Student: The target is a bacterial surface-adhesin protein E-like domain-containing protein.

Its sequence is: MKKKLLLLIFSLLLSFNSYGEWIQVPTNEKANTYIDFDNLQLRADGYVYWWMMASDSSSSQKAYIQTDCETKAINVLQLDSYDEPMGAADLTSTKPDEGWLYVAPDRGIYRFIRVVCKLAEETPEEREKSITNLLMELEYKTKINTLSEEQT

The starting minibinder is: DAALTAREQRFIRSLLERAFARVIAIYPDASDEELERKIRKLLKQLLIFLSFLFGYDGTDPDARAANDEFRARVAAIGRPVERRLLAEYRQ

In silico complex, binder last:
């Protein structure tokens, strides 16, 4: 995929994120992982609340995650499973809410914790820029999807 | 090699137990083979989520072997859970 076209397509996708959209983040060569940055929320309790989705060609899961940005810990409040990709066809819903899981710095999620903690303190305009920078950095670091492009 | 902590292993086991038990409960008329297939599909799906939480950065090519080992460990936690729940369902 041409780098210039990739940047243009990427920018256009971010322009359409005016409400809860799932933005794909590269976490594994075969995994499809998404984060809903638009509904990320710092609440009065001081914790950051956000949704992620894992989806493959036949099924998906959404998780609602509570994050303590001071300790870099997470608590999975809700896990919804679906019988179709991208959150379609409700199957089950559970509320684990089993307490804090401390995230080691070498875990892949650690970067996303730092990102959601930063975004939680930013204005909408600052968030858009930060998300753009994140996605450009992640795409650059993967062998990505340089071969798999929704090209022109 | 990053070992899962005892806390992380308990979370994974509890999550798999709840998920597998729910699938068994909502398909009371399914054959053993159908339930095993549904549980295997669900485990594969949950592995994507659990890899997001506990796996290593997939954008790092050096992490591939560690992530393969993580997936094997999750399956090893899940096998006894699945066997126990199906045995309880059968009788």
């Amino acid at each position: 995929m041409k780098k210039k076209l990739l940047l243009l397509i990427f920018s256009l996708l971010l322009s359409f994120n005016s409400y809860g959209e799932w933005i794909q983040v590269p976490t594994n060569e075969k995994a499809n992982t998404y984060i809903d940055f638009d509904n990320l929320q710092l609440r009065a309790d001081g914790y950051v609340y956000w949704w992620m989705m894992a989806s493959d060609s036949s099924s998906s899961q959404k998780a609602y995650i509570q994050t303590d940005c001071e300790t870099k810990a997470i608590n999975v409040l809700q896990l919804d499973s679906y019988d179709e990709p991208m959150g379609a066809a409700d199957l089950t819903s559970t509320k684990p809410d089993e307490g804090w899981l401390y995230v080691a710095p070498d875990r892949g999620i650690y970067r996303f914790i730092r990102v959601v903690c930063k975004l939680a303190e930013e204005t909408p305009e600052e968030r858009e820029k930060s998300i753009t920078n994140l996605l450009m950095e992640l795409e650059y670091k993967t062998k990505i999807n340089t071969l798999s492009e929704e090209q022109t | 090699d990053a070992a899962l902590t005892a806390r992380e292993q308990r979370f994974i086991r509890s999550l798999l137990e709840r998920a597998f038990a729910r699938v068994i409960a909502i398909y009371p008329d399914a054959s053993d083979e159908e339930l095993e297939r549904k549980i295997r599909k669900l485990l594969k799906q949950l592995l994507i989520f659990l890899s997001f939480l506990f796996g290593y950065d997939g954008t790092d090519p050096d992490a591939r072997a560690a992530n393969d080992e993580f997936r094997a460990r999750v399956a090893a936690i899940g096998r006894p859970v699945e066997r126990r729940l199906l045995a309880e369902y059968r009788q």

All structures and binding effects here are predicted from computer models, not measured.

What is the effect on binding of editing the binder's arginine 22 to glutamate and isoleucine 26 to lysine?

Tutor: Positive, by prediction. Binder Glu22 still rests against target Thr92 and adds a hydrogen bond to the Ser93 backbone. Where isoleucine only grazes the target, Lys26 bonds to the backbone of target Asp90 and Leu91. Exposed backbone plausibly suits these polar partners, though neither edit can take sole credit. This candidate becomes the incumbent, the design that further edits build on.

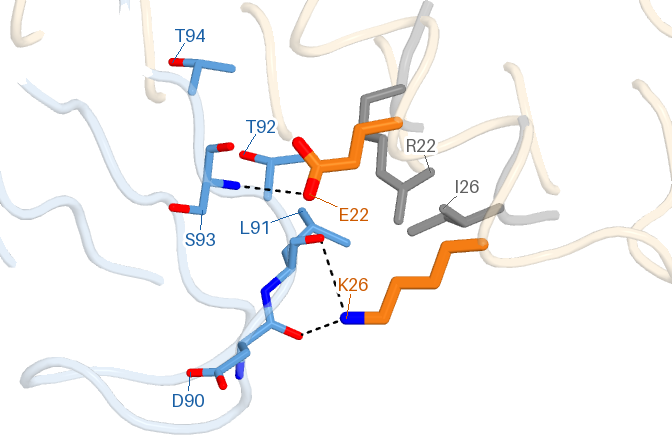
Arginine 22 to glutamate and isoleucine 26 to lysine beside target Asp90 through Thr94, with old side chains gray, new ones orange and target residues blue. In every panel, a dashed line is a polar contact in that particular model; the text follows the consensus of the predictions, so the two can differ.

Student: Is leucine 15 to glutamine with lysine 41 to asparagine a gain, a loss or neutral?

Tutor: A predicted loss. Binder Gln15 keeps contact with target Leu79, reaches Pro96 and hydrogen-bonds to Glu98. The binder's shorter, uncharged Asn41, however, gives up a salt bridge to target Asp83 and a hydrogen bond to Ser58, which may outweigh those additions.

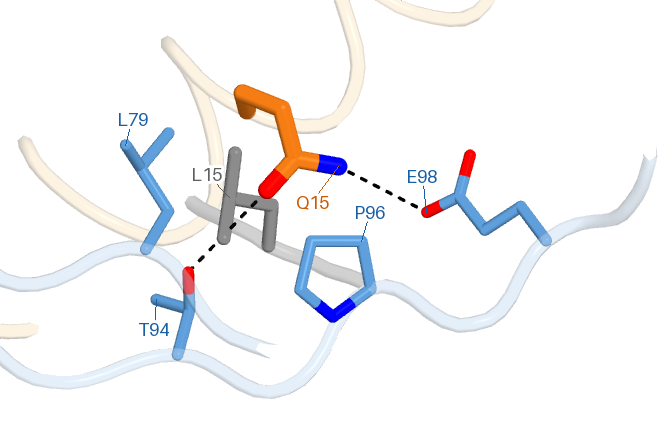
Leucine 15 to glutamine near target Leu79, Pro96 and Glu98.

Student: How would you summarise phenylalanine 52 to serine with tyrosine 56 to lysine?

Tutor: Essentially unaltered binding in the model. Binder Ser52 loses the ring's packing against target Met52, Ile109 and Phe112 but keeps the backbone bonds to Gly108 and Ile109, which need no ring. Binder Lys56 only brushes target Asp106 and Arg107, where tyrosine lies snugly. The contacts don't explain why this costs so little. The incumbent stays.

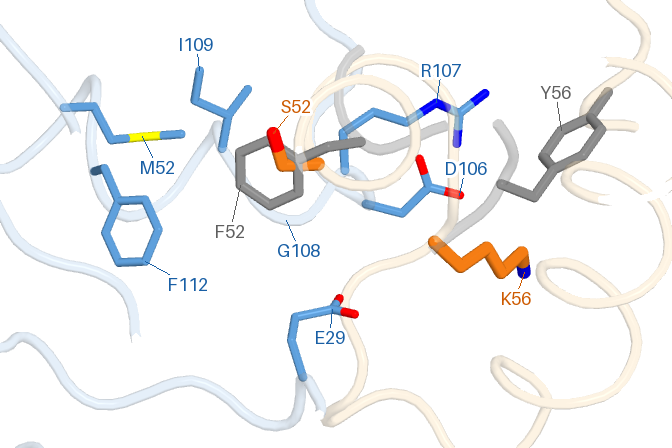
Phenylalanine 52 to serine and tyrosine 56 to lysine, with target Met52, Asp106 through Ile109, and Phe112.

Student: Is the candidate with phenylalanine 11 to tyrosine and serine 51 to histidine worse than the incumbent?

Tutor: No, it is predicted to bind better. Binder Tyr11 stays against target Pro96 and Leu101 while trading Val76 for Glu98. Binder His51 touches and hydrogen-bonds to target Glu29, which serine hardly reaches. Both put a polar ring beside an acidic residue, so either could be responsible. Both edits carry forward into the new incumbent.

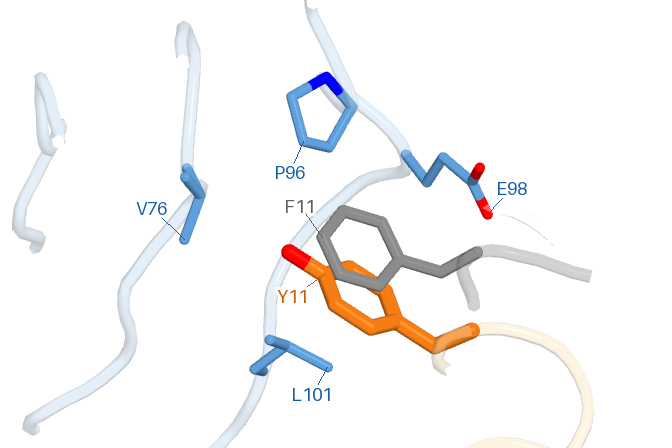
Phenylalanine 11 to tyrosine among target Val76, Pro96, Glu98 and Leu101.

Student: Would leucine 15 to phenylalanine with glutamine 45 to methionine tighten or loosen the grip?

Tutor: Loosen it greatly, the predictions say. Binder Phe15 meets target Leu79 and Pro96 as leucine does, while binder Met45 gains target Ala54 but loses the hydrogen bond to Ser59. The binder's Glu22 and Lys26 also lose their bonds to target Ser93 and Asp90, so the bulkier ring may be displacing the first helix.

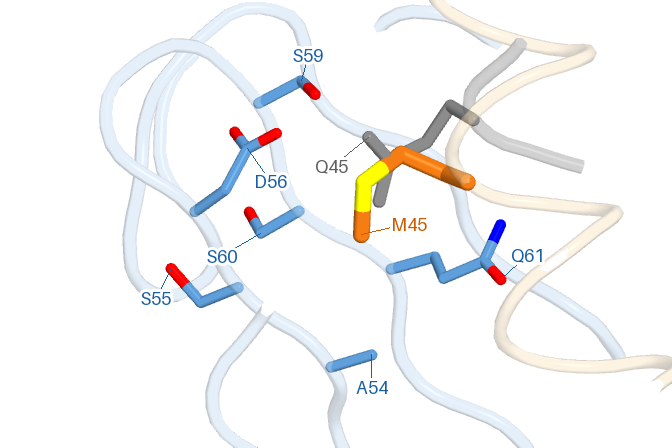
Glutamine 45 to methionine beside target Ala54, Ser59, Ser60 and Gln61.

Student: Is glutamine 45 to methionine with threonine 59 to asparagine likely to make the binder stickier?

Tutor: No, predicted binding is about unchanged, so neither edit is kept. Binder Met45 makes the same trade as before, and binder Asn59 loses threonine's hydrogen bonds to target Glu149. New salt bridges to target Asp56 and Asp83 may compensate. Since methionine is tolerated here, suspicion for the previous candidate falls on binder Phe15.

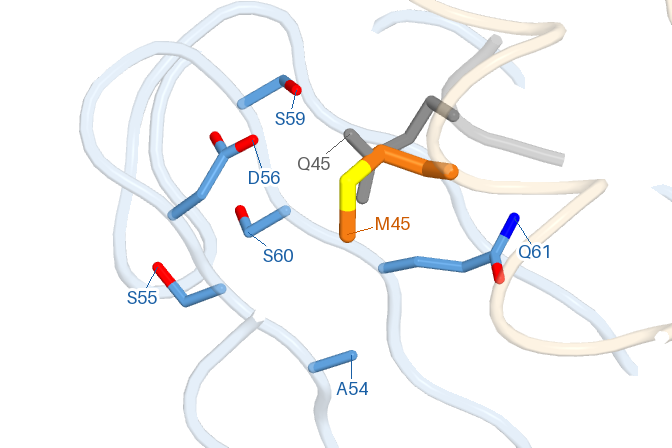
Glutamine 45 to methionine, with target Ala54, Asp56, Ser59 and Gln61.

Student: What is the effect of alanine 3 to isoleucine with leucine 15 to phenylalanine?

Tutor: Strongly negative, as computed. Binder position 3 goes from no lasting contact to skimming target Arg107. Binder Phe15 adds contact with target Glu98, but the binder's Arg18 and Glu22 lose their bonds to the backbone of target Lys95 and Ser93. Two large drops now share Phe15, suggesting that the ring is too big for this spot.

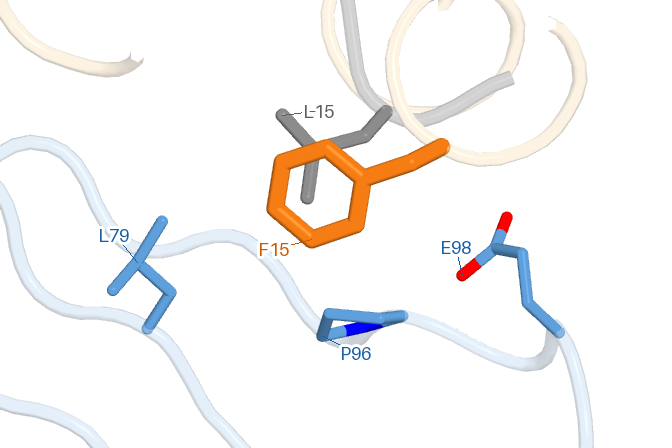
Leucine 15 to phenylalanine against target Leu79, Pro96 and Glu98.

Student: How would you label glutamate 22 to glutamine with glycine 55 to alanine?

Tutor: A loss in modelled binding. Binder Gln22 lets go of target Thr92 and the Ser93 backbone. Binder Ala55 gains a backbone bond to target Gly108, but binder Phe52 loses its own bond there. Either edit could be the cause.

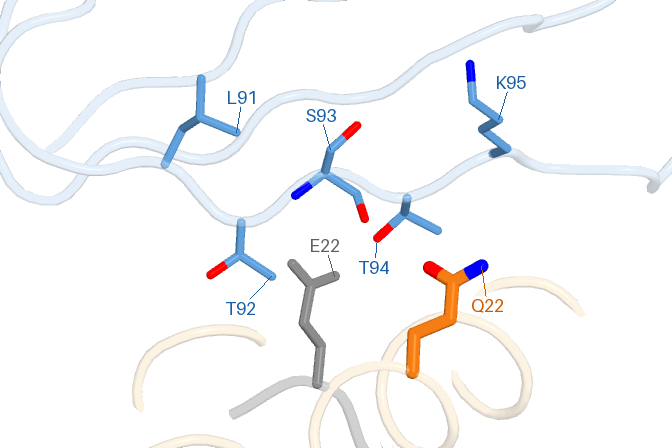
Glutamate 22 to glutamine beside target Leu91 through Lys95.

Student: What is the binding consequence of leucine 15 to alanine with phenylalanine 52 to methionine?

Tutor: Roughly unaltered binding is expected, and the incumbent stands. Binder Ala15 no longer reaches target Leu79 or Pro96. Binder Met52 keeps the backbone bonds and the packing against target Glu29, Thr33 and Met52, but sheds the rest, including Phe112. Binder position 15 seems to tolerate shrinking better than growing.

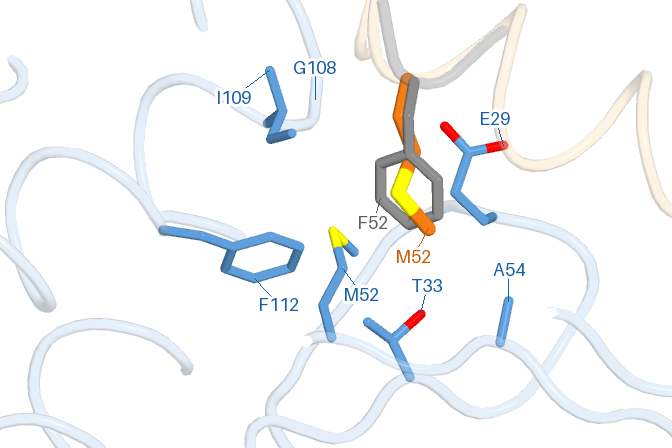
Phenylalanine 52 to methionine among target Glu29, Thr33, Met52, Ile109 and Phe112.

Student: Does glutamate 22 to alanine with aspartate 60 to histidine bind worse than the incumbent?

Tutor: Yes, worse by prediction. Binder His60 removes a like-charge encounter with target Glu149, along with the packing there. Binder Ala22 cannot reach target Thr92 or Ser93. Relieving repulsion should ordinarily help, so the missing glutamate is the likelier cause.

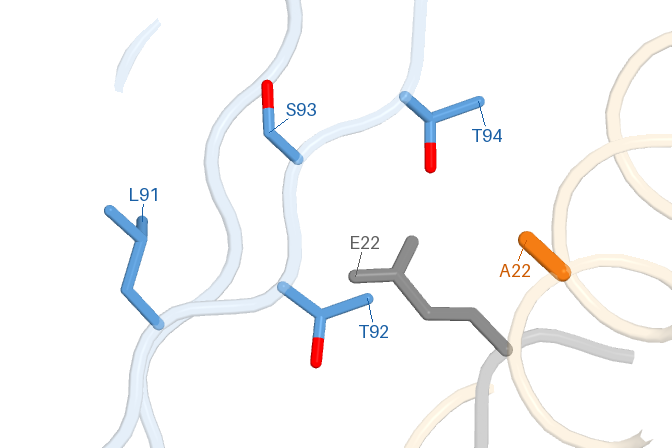
Glutamate 22 to alanine near target Leu91 through Thr94.

Student: Would phenylalanine 49 to asparagine with threonine 59 to asparagine tighten or loosen the grip?

Tutor: Loosen it sharply, in the model. Binder Phe49 covers a hydrophobic patch of target Ala63, Val76 and Leu79. The small, polar asparagine leaves that patch for target Met52 and Gln61. Binder Asn59 swaps target Glu149 for hydrogen bonds to Pro26, Asn28 and Thr142. That edit also appears in a neutral candidate, so uncovering the patch probably does the damage.

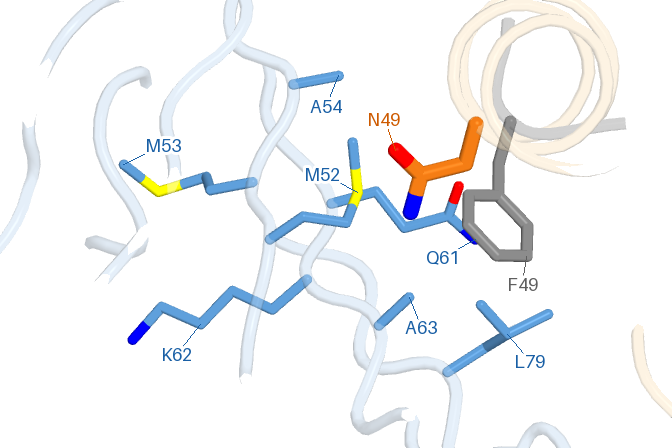
Phenylalanine 49 to asparagine, with target Met52, Gln61, Ala63 and Leu79.

Student: Are tyrosine 11 to histidine and phenylalanine 54 to histidine likely to make the binder stickier?

Tutor: No, it is expected to be less sticky. Binder His11 holds target Leu101 but loses Pro96 and Glu98. Binder His54 keeps phenylalanine's contacts with target Leu101 and Arg107. Smaller, more polar rings may cover the surface around that leucine less well.

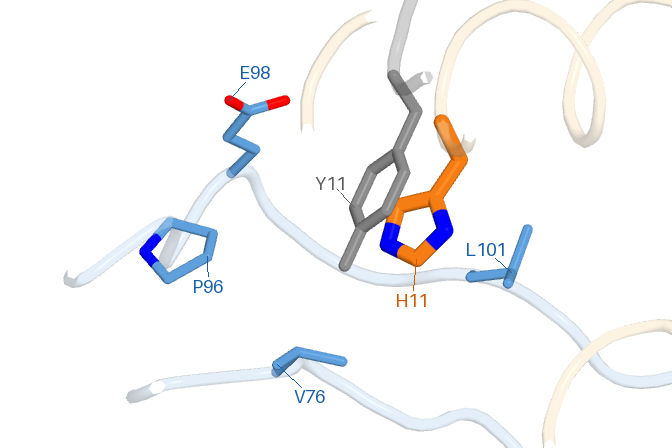
Tyrosine 11 to histidine among target Val76, Pro96, Glu98 and Leu101.

Student: What is the effect of tyrosine 27 to histidine with leucine 46 to valine?

Tutor: Negative, as predicted. Binder Val46 still touches target Leu79, but binder His27 loses tyrosine's contact with target Leu91. Binder Val23 leaves that leucine too, and the bonds to target Asp90 and Ser93 disappear. The tyrosine may help seat this end of the helix, though the shorter valine could also matter.

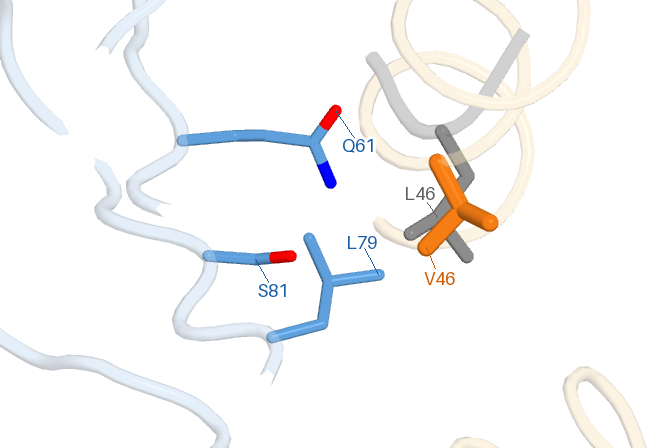
Leucine 46 to valine near target Gln61, Leu79 and Ser81.

Student: Gain, loss or neutral for lysine 26 to isoleucine with phenylalanine 54 to isoleucine?

Tutor: A computed loss. Returning binder position 26 to isoleucine removes the amine that bonds to the backbone of target Asp90 and Leu91. Binder Ile54 retains contact with target Leu101 and Arg107. The binder also shifts on the target, which makes the cause harder to assign.

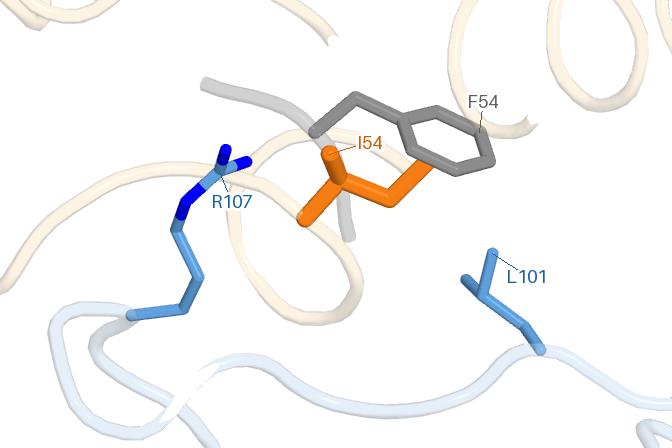
Phenylalanine 54 to isoleucine beside target Leu101 and Arg107.

Student: How would you summarise lysine 41 to leucine with tyrosine 56 to phenylalanine?

Tutor: Reduced binding is predicted. Binder Phe56 keeps target Asp106 and adds Arg107, but binder Leu41 has no charge to pair with target Asp83. Both candidates that replace this lysine fare worse, which supports a role for the salt bridge without isolating it.

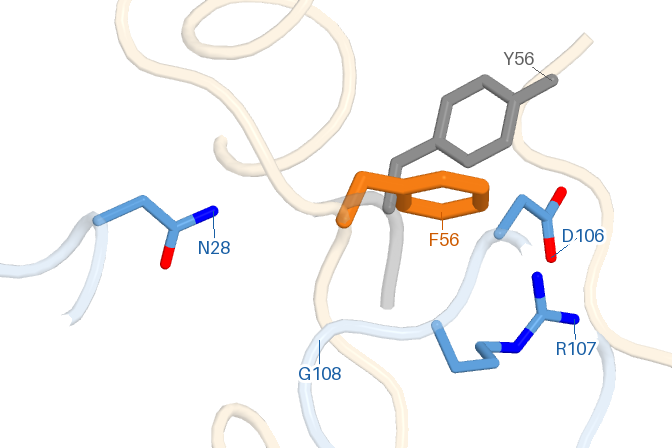
Tyrosine 56 to phenylalanine, with target Asn28, Asp106, Arg107 and Gly108.

Student: Is arginine 7 to glutamate with proline 28 to serine worse than the incumbent?

Tutor: Yes, modelled binding is worse. Binder Glu7 loses arginine's hydrogen bond to the backbone of target Trp100 and brings negative charge near target Glu98. Binder position 28 has no stable contact either way, but removing proline might relax its loop, as nearby Glu22 and Lys26 both lose contacts.

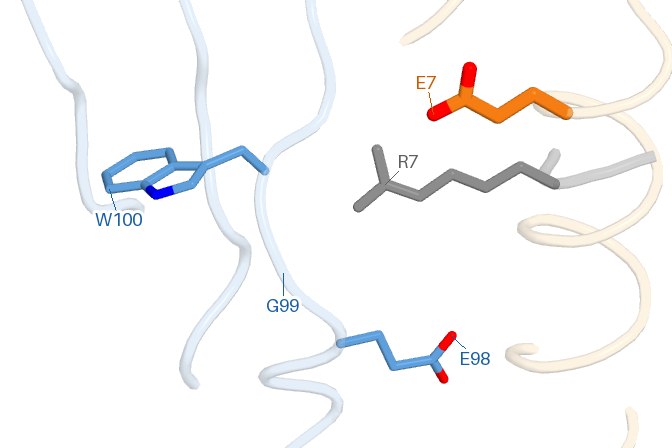
Arginine 7 to glutamate near target Glu98, Gly99 and Trp100.

Student: Which design comes out best overall?

Tutor: The incumbent, carrying phenylalanine 11 to tyrosine, arginine 22 to glutamate, isoleucine 26 to lysine and serine 51 to histidine. It is predicted to bind better than the starting design, with a confidently modelled interface.

Its sequence is: DAALTAREQRYIRSLLERAFAEVIAKYPDASDEELERKIRKLLKQLLIFLHFLFGYDGTDPDARAANDEFRARVAAIGRPVERRLLAEYRQ

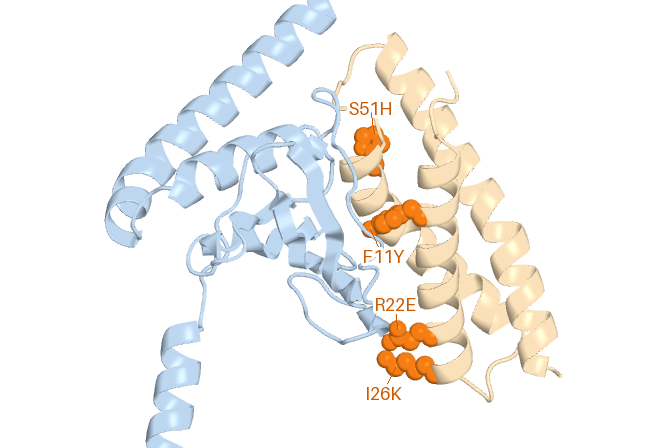
The whole final complex, with the target pale blue, the binder pale orange and side chains that differ from the start as orange spheres.

Student: What does this target want from a binder?

Tutor: The edits come in pairs, so each preference is an inference. The predictions favor a large hydrophobic side chain at binder position 49, over target Ala63, Val76 and Leu79. They favor binder Glu22 and Lys26 bonding to the target backbone between Asp90 and Ser93, with binder Tyr27 against target Leu91. They also favor binder Tyr11 beside target Pro96 and Leu101, binder His51 at target Glu29, and positive charge at binder positions 41 and 7, facing target Asp83 and the Trp100 backbone.

Binder positions 45, 52 and 59 look more forgiving, with 52 keeping its backbone bonds under both replacements. Above all, the predictions argue against a bulky ring at binder position 15 or a small polar residue at 49, and more generally against edits that pull the first helix away from the target backbone, even when they add contacts elsewhere.